The target is a SPOR domain-containing protein.

Target sequence: MLIRSQDKTALVKFENIVVNLKLPDSLNIICWSLQDAQRSGGYFVLGTYSTKEKAMKVLDMIQDAYMEYKSGEIVANGLAGSAYTGSYDTKESVAHGIAVLKGYGNEIRKSILFQMPEDSEVEV

Starting binder: GRRRSRRRLLVLIVQDADDPSRITHYVYRSAEDYQAKRAEVRGKAPKSPVYYFFQLADDEEQARAIAARIQRQAQ

Predicted structure:
């Protein structure tokens, strides 16, 4: 899953980073490389929010987006297995539809983009 | 099945309500168990500054390294 920074200047891969609120008492959502776990100070600001509650909500939005992305991958694999077993609710047209949906599911998983929201877009 | 579909760990990191400088982490292999714990933490702190977030880790050692770095940021 890709995350685009709030100012739209950067794109990072969620699977390669750690995302957290910068402590103490920062309103910045930051990220840093998993490879730099032993180092402090090296980070990139993904977004800034007017309240800690909004920043926490955005962290929830990121987690929910990744879980949806991951669930979509599991469903696509399950649909492929179901088509293989021949269990259809509708005629043979379901087999072709499943093959097309699997292709789109794979492209969607590769291209899923989470845009860090503007502060005014966050409801708390 | 058991191939490589679930080799990444789900790490939930929570700021301790009694000691804001203390970071606790939880490690899960299933999204269901992770979401159940996350919902529990959120329900107990509906408007609290209880700090929590989600991370990916390759193993428990990496999960501990992530938590240790965040613990240092909390000081």
């Amino acid at each position: 899953m890709l995350i685009r920074s709030q100012d739209k200047t950067a794109l990072v891969k969620f699977e390669n980073i750690v995302v957290n609120l910068k402590l103490p008492d920062s309103l910045n959502i930051i990220c840093w490389s998993l490879q730099d776990a032993q180092r402090s100070g090296g980070y990139f600001v993904l977004g800034t929010y007017s309240t800690k509650e909004k920043a926490m909500k955005v962290l929830d939005m990121i987690q929910d987006a990744y879980m949806e992305y991951k669930s979509g991958e599991i469903v696509a694999n399950g649909l492929a297995g179901s088509a293989y077993t021949g269990s259809y609710d509708t005629k043979e047209s379901v087999a072709h539809g499943i093959a097309v949906l699997k292709g789109y599911g794979n492209e969607i998983r590769k291209s899923i983009l989470f845009q860090m929201p503007e502060d005014s877009e966050v409801e708390v | 099945g058991r191939r490589r579909s679930r080799r990444r760990l789900l790490v939930l990191i929570v700021q301790d309500a009694d000691d804001p400088s203390r970071i606790t982490h939880y490690v899960y292999r299933s999204a269901e168990d992770y979401q159940a714990k996350r919902a529990e933490v959120r329900g107990k702190a509906p408007k609290s500054p209880v700090y929590y977030f989600f991370q990916l880790a390759d193993d428990e050692e990496q999960a501990r390294a992530i938590a240790a770095r965040i613990q240092r940021q909390a000081q």

All structures here are computed rather than measured, so every effect on binding is a prediction.

## Variant 1: R42A+R69K

The R42A+R69K variant is predicted to bind far less strongly than the reference, here the starting design. Binder Arg42 forms a salt bridge with target Asp60, while binder Arg69 lies against target Trp32 and Ala37 and hydrogen-bonds to the backbone of Asp36, Arg39 and Gly42. Alanine cannot make that bridge, and lysine lacks arginine's spread of donors. The variant has no reliable placement, and either swap could be responsible.

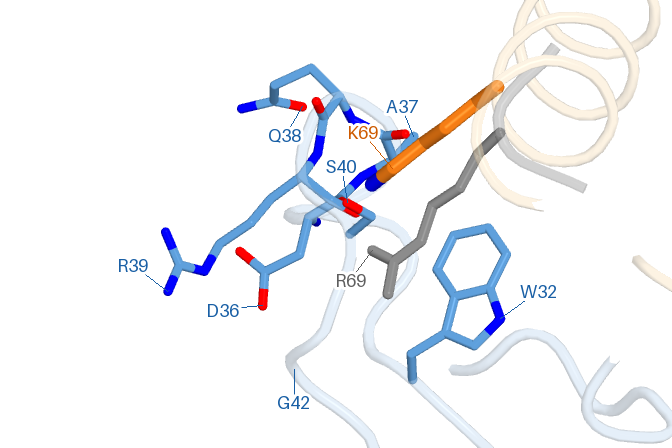
R69K overlaid on the earlier pose near target Trp32, Asp36, Arg39 and Gly42, with the old side chain gray, the new one orange and target residues blue. Here and below, any dashes link polar atoms that lie close in one sampled model; the discussion ignores those that don't recur across predictions.

## Variant 2: I23V+K44R

The computed consequence of I23V+K44R is greatly strengthened binding. Neither binder position, 23 in the second strand or 44 in the first helix, touches the target steadily before or after. Elsewhere, binder Pro20 gains target Leu23 and binder Tyr51 gains target Ser26, while binder Leu10 slips from target Met67. The binder may settle differently, but the contacts offer no direct explanation. Both swaps enter the reference.

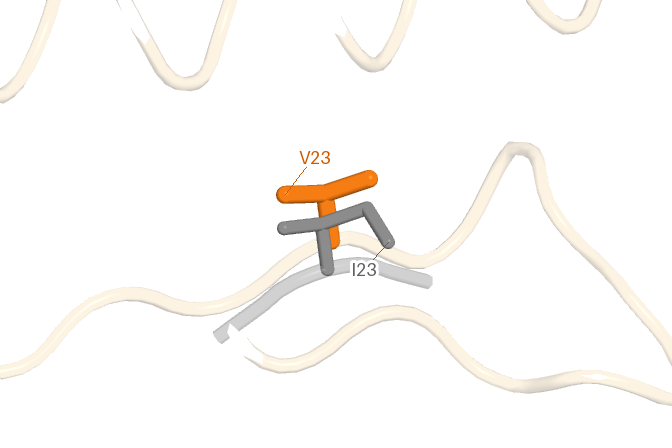
I23V, with no target residue close enough to draw.

## Variant 3: R8A+Q55N

R8A+Q55N sharply weakens predicted affinity. Binder loop residue Arg8 hydrogen-bonds to the backbone of target Glu15, a contact alanine loses. In the third strand, binder Asn55 keeps glutamine's contact with target Val18 and its bond to the Val19 backbone. That casts suspicion on R8A, although it is not isolated, and binder Pro20 also leaves target Leu23.

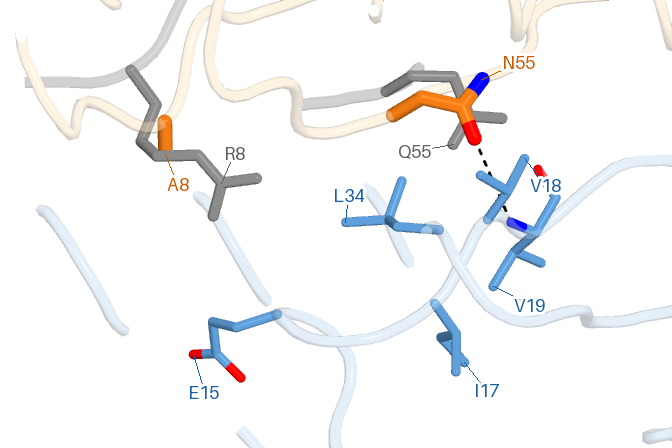
Q55N and R8A with target Glu15, Val18 and Val19.

## Variant 4: R38Y

R38Y seems to hurt modeled binding badly. Binder Arg38, in the first helix, pairs with target Asp60 and rests against Gln63. Tyrosine removes the positive charge facing this acidic stretch of target helix, which may be why the variant cannot be placed with confidence.

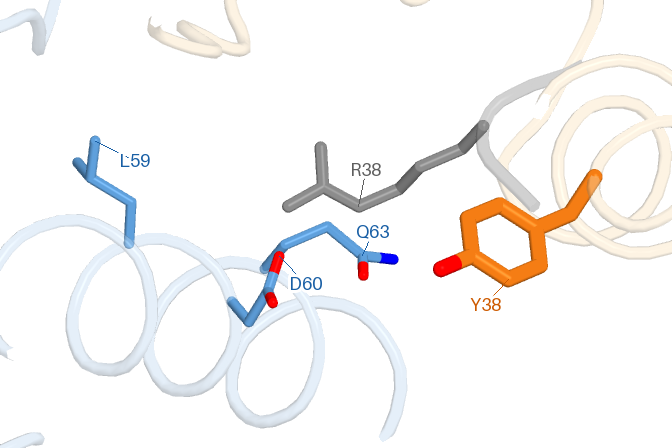
R38Y overlaid on the earlier pose beside target Leu59, Asp60 and Gln63.

## Variant 5: Y52F+I70M

The predicted effect of Y52F+I70M is strongly detrimental. Binder Tyr52 lies against target Met56, and binder Ile70 against target Asn20. One swap removes a hydroxyl, and the other trades a branched side chain for a flexible one. With no dependable pose, the contacts cannot say which matters.

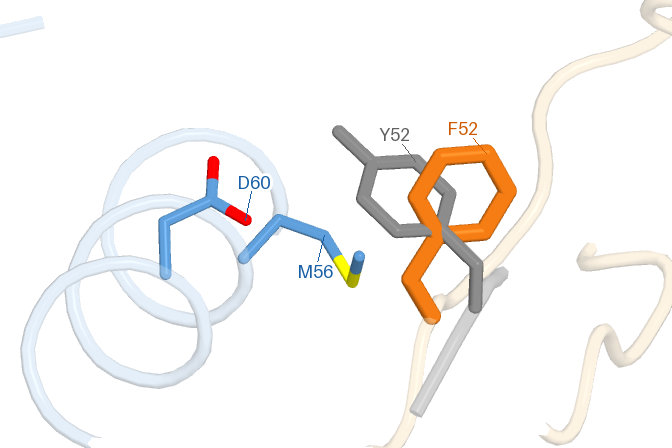
Y52F overlaid on the earlier pose beside target Met56 and Asp60.

## Variant 6: Q62Y

For Q62Y, the computation gives much weaker binding. Binder Gln62, in the second helix, touches target Leu34. A ring might seem a good partner for leucine, but the variant finds no convincing pose, perhaps because tyrosine is too bulky or rigid here.

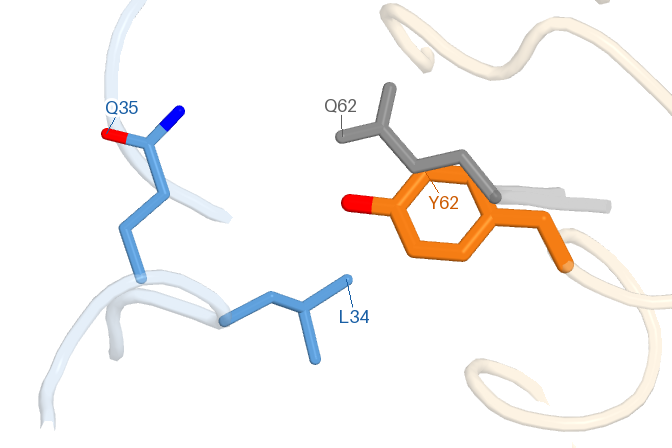
Q62Y beside target Leu34 and Gln35.

## Variant 7: Q15T+Q73I

It seems that Q15T+Q73I binds far less strongly in the model than the reference. Binder Gln15 only grazes target Leu23, whereas binder Gln73 hydrogen-bonds to target Asn20. An isoleucine side chain cannot supply that bond, making it the likelier cause, though the pose is too uncertain to check.

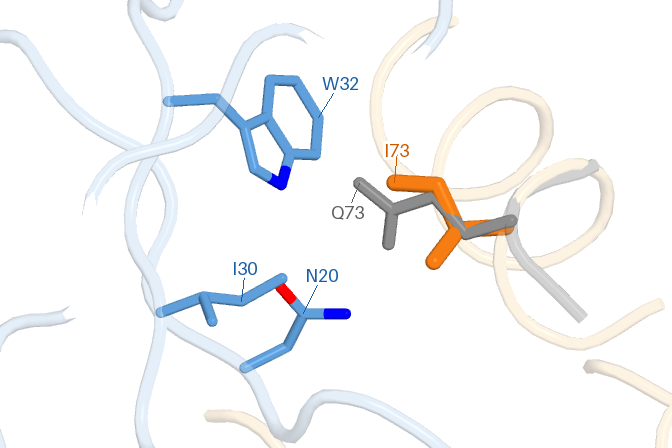
Q73I overlaid on the earlier pose near target Asn20, Ile30 and Trp32.

## Variant 8: F54L+Q55L

The expected consequence of F54L+Q55L is roughly preserved binding. Binder Leu54 sits among target Phe14, Gln63, Tyr66 and Met67 just as phenylalanine does, suggesting that this largely hydrophobic pocket does not require a ring. Binder Leu55 loses the bond to the target Val19 backbone and only brushes Val18. With no overall gain, the reference stays.

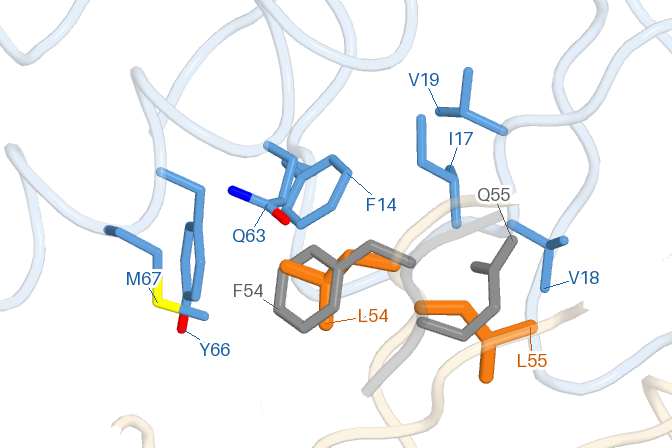
F54L and Q55L with target Phe14, Val18, Val19, Gln63, Tyr66 and Met67.

## Variant 9: L10Q+F54I

L10Q+F54I greatly lowers predicted affinity and leaves the pose unresolved. Binder Leu10 lies at the fringe of target Met67, and binder Phe54 fills the pocket beside it. Isoleucine branches closer to the backbone than the tolerated leucine and may fit poorly, but a polar glutamine in the first strand could equally be the problem.

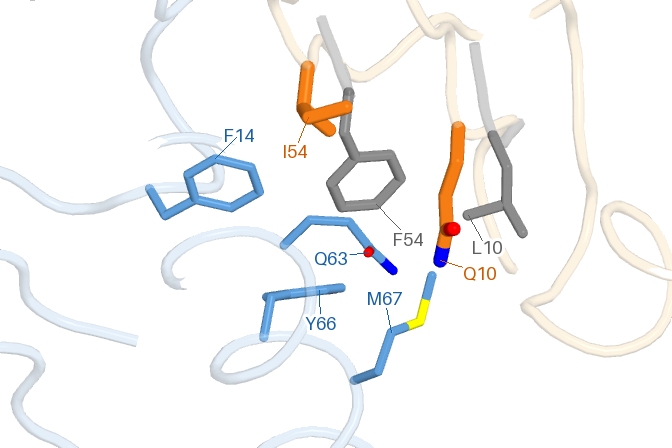
F54I and L10Q overlaid on the earlier pose near target Phe14, Gln63, Tyr66 and Met67.

## Variant 10: L10M+R38E

L10M+R38E looks very damaging to computed binding. Methionine keeps binder position 10 hydrophobic at its marginal contact with target Met67. Glutamate, however, puts a negative charge where binder Arg38 pairs with target Asp60. Repulsion is plausible, although the swaps come together and yield no trustworthy pose.

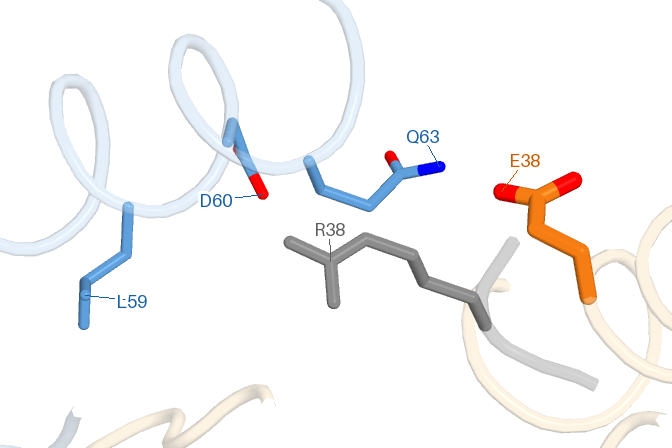
R38E overlaid on the earlier pose beside target Leu59, Asp60 and Gln63.

## Variant 11: Q35G+R69W

The effect of Q35G+R69W on modeled binding is severely unfavorable, with no credible pose. Binder Gln35 only skims target Gln63 and Met67, but glycine may loosen the first helix. Tryptophan cannot reproduce the bonds from binder Arg69 to the target's loop backbone at Asp36, Arg39 and Gly42. As with lysine, a companion swap clouds the interpretation.

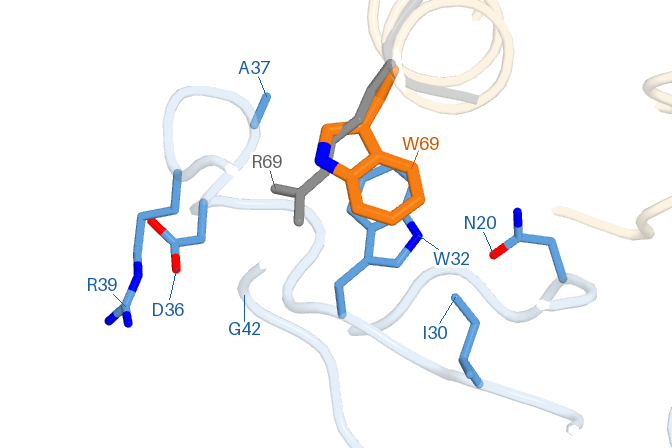
R69W overlaid on the earlier pose near target Trp32, Asp36, Arg39 and Gly42.

## Variant 12: F54Y+Q55I

F54Y+Q55I is computed to bind much more weakly, and its placement is uncertain. Tyrosine at binder position 54 would push a hydroxyl into the pocket by target Phe14 and Met67, while isoleucine replaces binder Gln55 beside target Val18 and Val19. Since leucines are tolerated at both positions, shape or a buried hydroxyl may matter more than losing the Val19 bond.

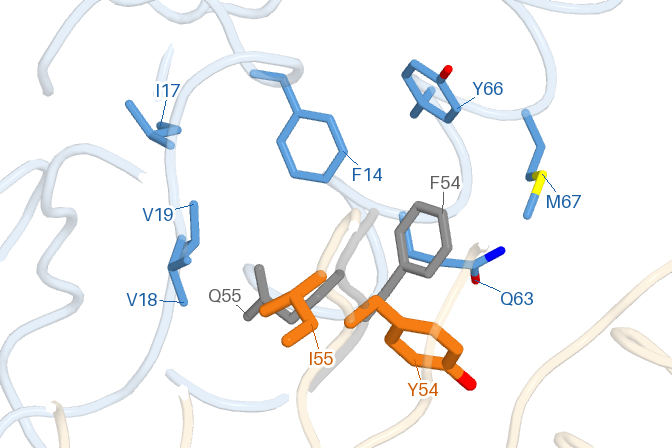
F54Y and Q55I overlaid on the earlier pose near target Phe14, Val18, Val19, Tyr66 and Met67.

## Variant 13: P20I

The P20I variant appears, by prediction, to bind far less strongly than the reference. Binder Pro20 sits in a loop against target Leu23. Isoleucine is also hydrophobic, yet no reliable complex emerges, so proline may be needed to hold the loop's shape.

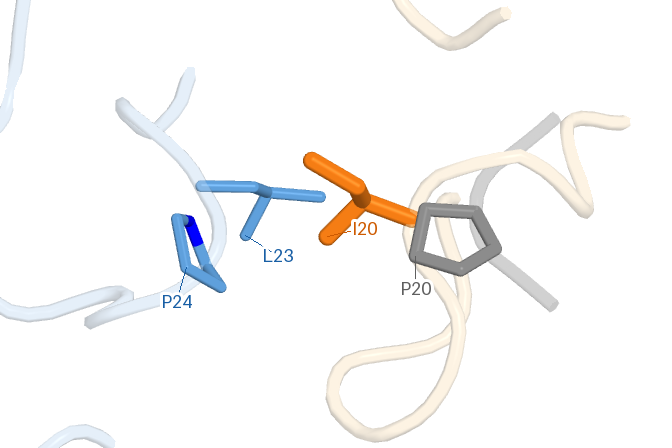
P20I overlaid on the earlier pose beside target Leu23 and Pro24.

## Variant 14: A17E

The predicted consequence of A17E is stronger binding. Binder Ala17, in the same loop, makes no steady target contact, while glutamate reaches target Lys52 and forms a salt bridge. The gain probably comes from adding a complementary charge without giving up an existing contact. A17E joins the reference.

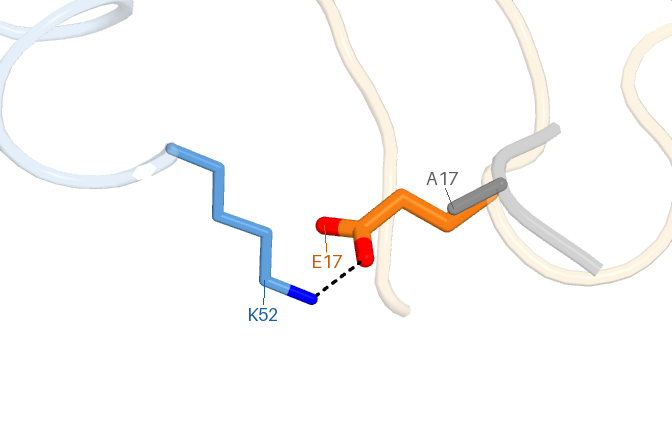
A17E with target Lys52.

## Variant 15: R38H+R72K

R38H+R72K steeply reduces expected affinity. In the current reference, binder Arg38 bridges to target Asp60 and Asp64 and hydrogen-bonds to Gln63, while binder Arg72 bonds to the backbone of target Ala37. Histidine is shorter and mostly neutral, and lysine offers fewer bonding geometries. Either could explain why the pose becomes unreliable.

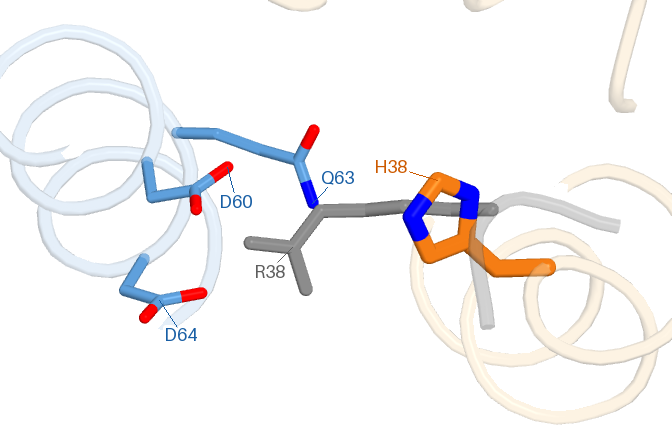
R38H overlaid on the earlier pose beside target Asp60, Gln63 and Asp64.

## Variant 16: R38Y

R38Y, now on the reference carrying Glu17, again seems to hurt predicted binding badly. This time there is a pose, and binder Tyr38 has no steady target contact in it. The salt bridges to target Asp60 and Asp64 disappear, and binder Tyr34 and Gln35 lose their hydrogen bonds to target Gln63, suggesting that this part of the first helix disengages.

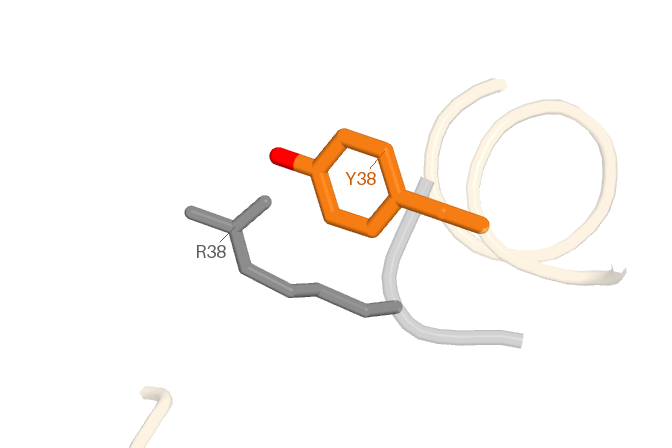
R38Y with the old binder overlaid on the new pose, and no target residue close enough to draw.

## Variant 17: R38Y+A65L

The modeled effect of R38Y+A65L is favorable. In the second helix, binder Ala65 only brushes target Ala37, whereas leucine settles against target Gln38. Binder Tyr38 now hydrogen-bonds to target Asp60 and rests against Gln63, though the salt bridges go, as do the bonds from binder Gln35 to target Gln63 and from binder Tyr52 to target Asp60.

Because R38Y alone fares so poorly on the same reference, A65L makes the difference, perhaps by steadying a pose in which tyrosine can engage. Leucine is not tested with arginine retained, so tyrosine's own value is unknown. Both swaps carry forward.

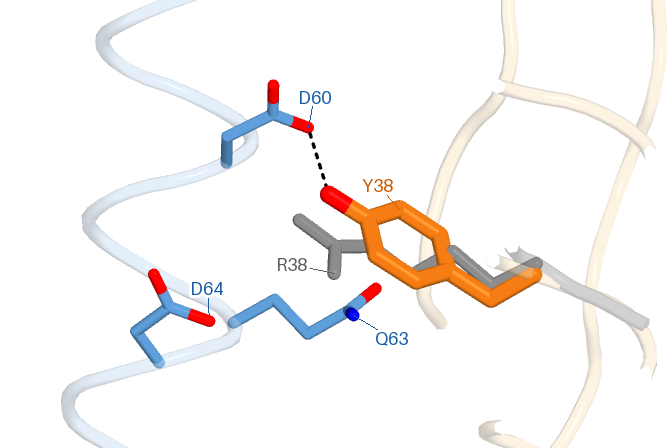
R38Y with target Asp60, Gln63 and Asp64.

## Variant 18: A31F

For A31F, the calculation gives far weaker binding and no settled pose. Binder Ala31, in the first helix, has no steady target contact in the reference, but touches target Met67 in the starting design. There may simply be too little room for a phenyl ring.

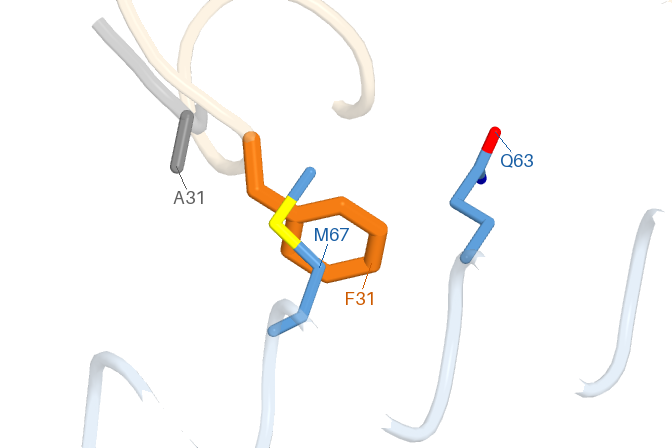
A31F overlaid on the earlier pose near target Gln63 and Met67.

## Variant 19: I66Y

It seems from the model that I66Y binds about as strongly as the reference. Binder Tyr66 covers target Val18, Trp32 and Leu34 as isoleucine does. Binder Leu65 shifts from target Gln38 to Leu34, and binder Ile70 gains target Trp32, but binder Gln62 leaves target Leu34 and binder Arg69 loses its bond to target Asp36. These changes apparently cancel, and the reference stays.

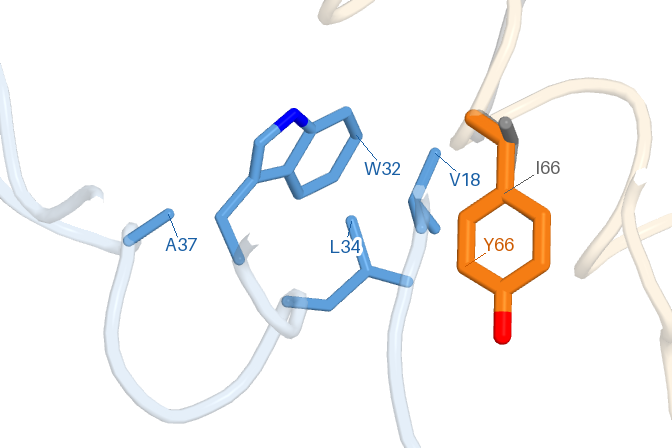
I66Y with target Val18, Trp32, Leu34 and Ala37.

## What the target wants

The best design is variant 17, carrying A17E+I23V+R38Y+K44R+A65L. It has a confidently modeled interface and is predicted to bind far better than the start.

Final binder: GRRRSRRRLLVLIVQDEDDPSRVTHYVYRSAEDYQAKYAEVRGRAPKSPVYYFFQLADDEEQARLIAARIQRQAQ

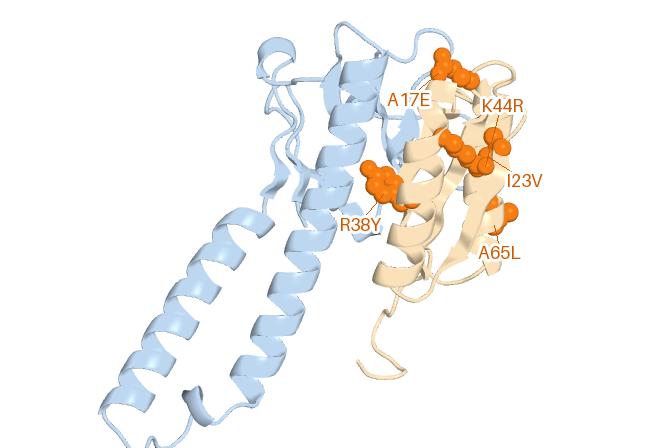
The final complex, with the target pale blue, the binder pale orange and side chains that differ from the start as orange spheres.

The predictions favor a hydrophobic center built on the binder's third strand, Tyr51 through Leu56, with phenylalanine or leucine at 54 in the pocket of target Phe14, Gln63, Tyr66 and Met67. On the binder's second helix, they favor leucine at 65 and isoleucine or tyrosine at 66, the latter position covering target Val18, Trp32 and Leu34.

Around this center, they favor matched polar partners: binder Glu17 for target Lys52, binder Arg42 for target Asp60, and binder Gln73 for target Asn20. Binder Arg8, Arg69 and Arg72 all bond to target backbone. Apart from Glu17, these are tested only in paired swaps. Binder position 38 appears to need a donor that reaches target Asp60, either arginine or, with Leu65 present, tyrosine. Binder Val23 and Arg44 are worth keeping together, although their benefit is unexplained.

The predictions argue against large rings at binder positions 31 and 62 and against replacing binder Pro20 with isoleucine. Less certainly, they disfavor isoleucine or tyrosine at binder position 54 and a negative charge facing target Asp60.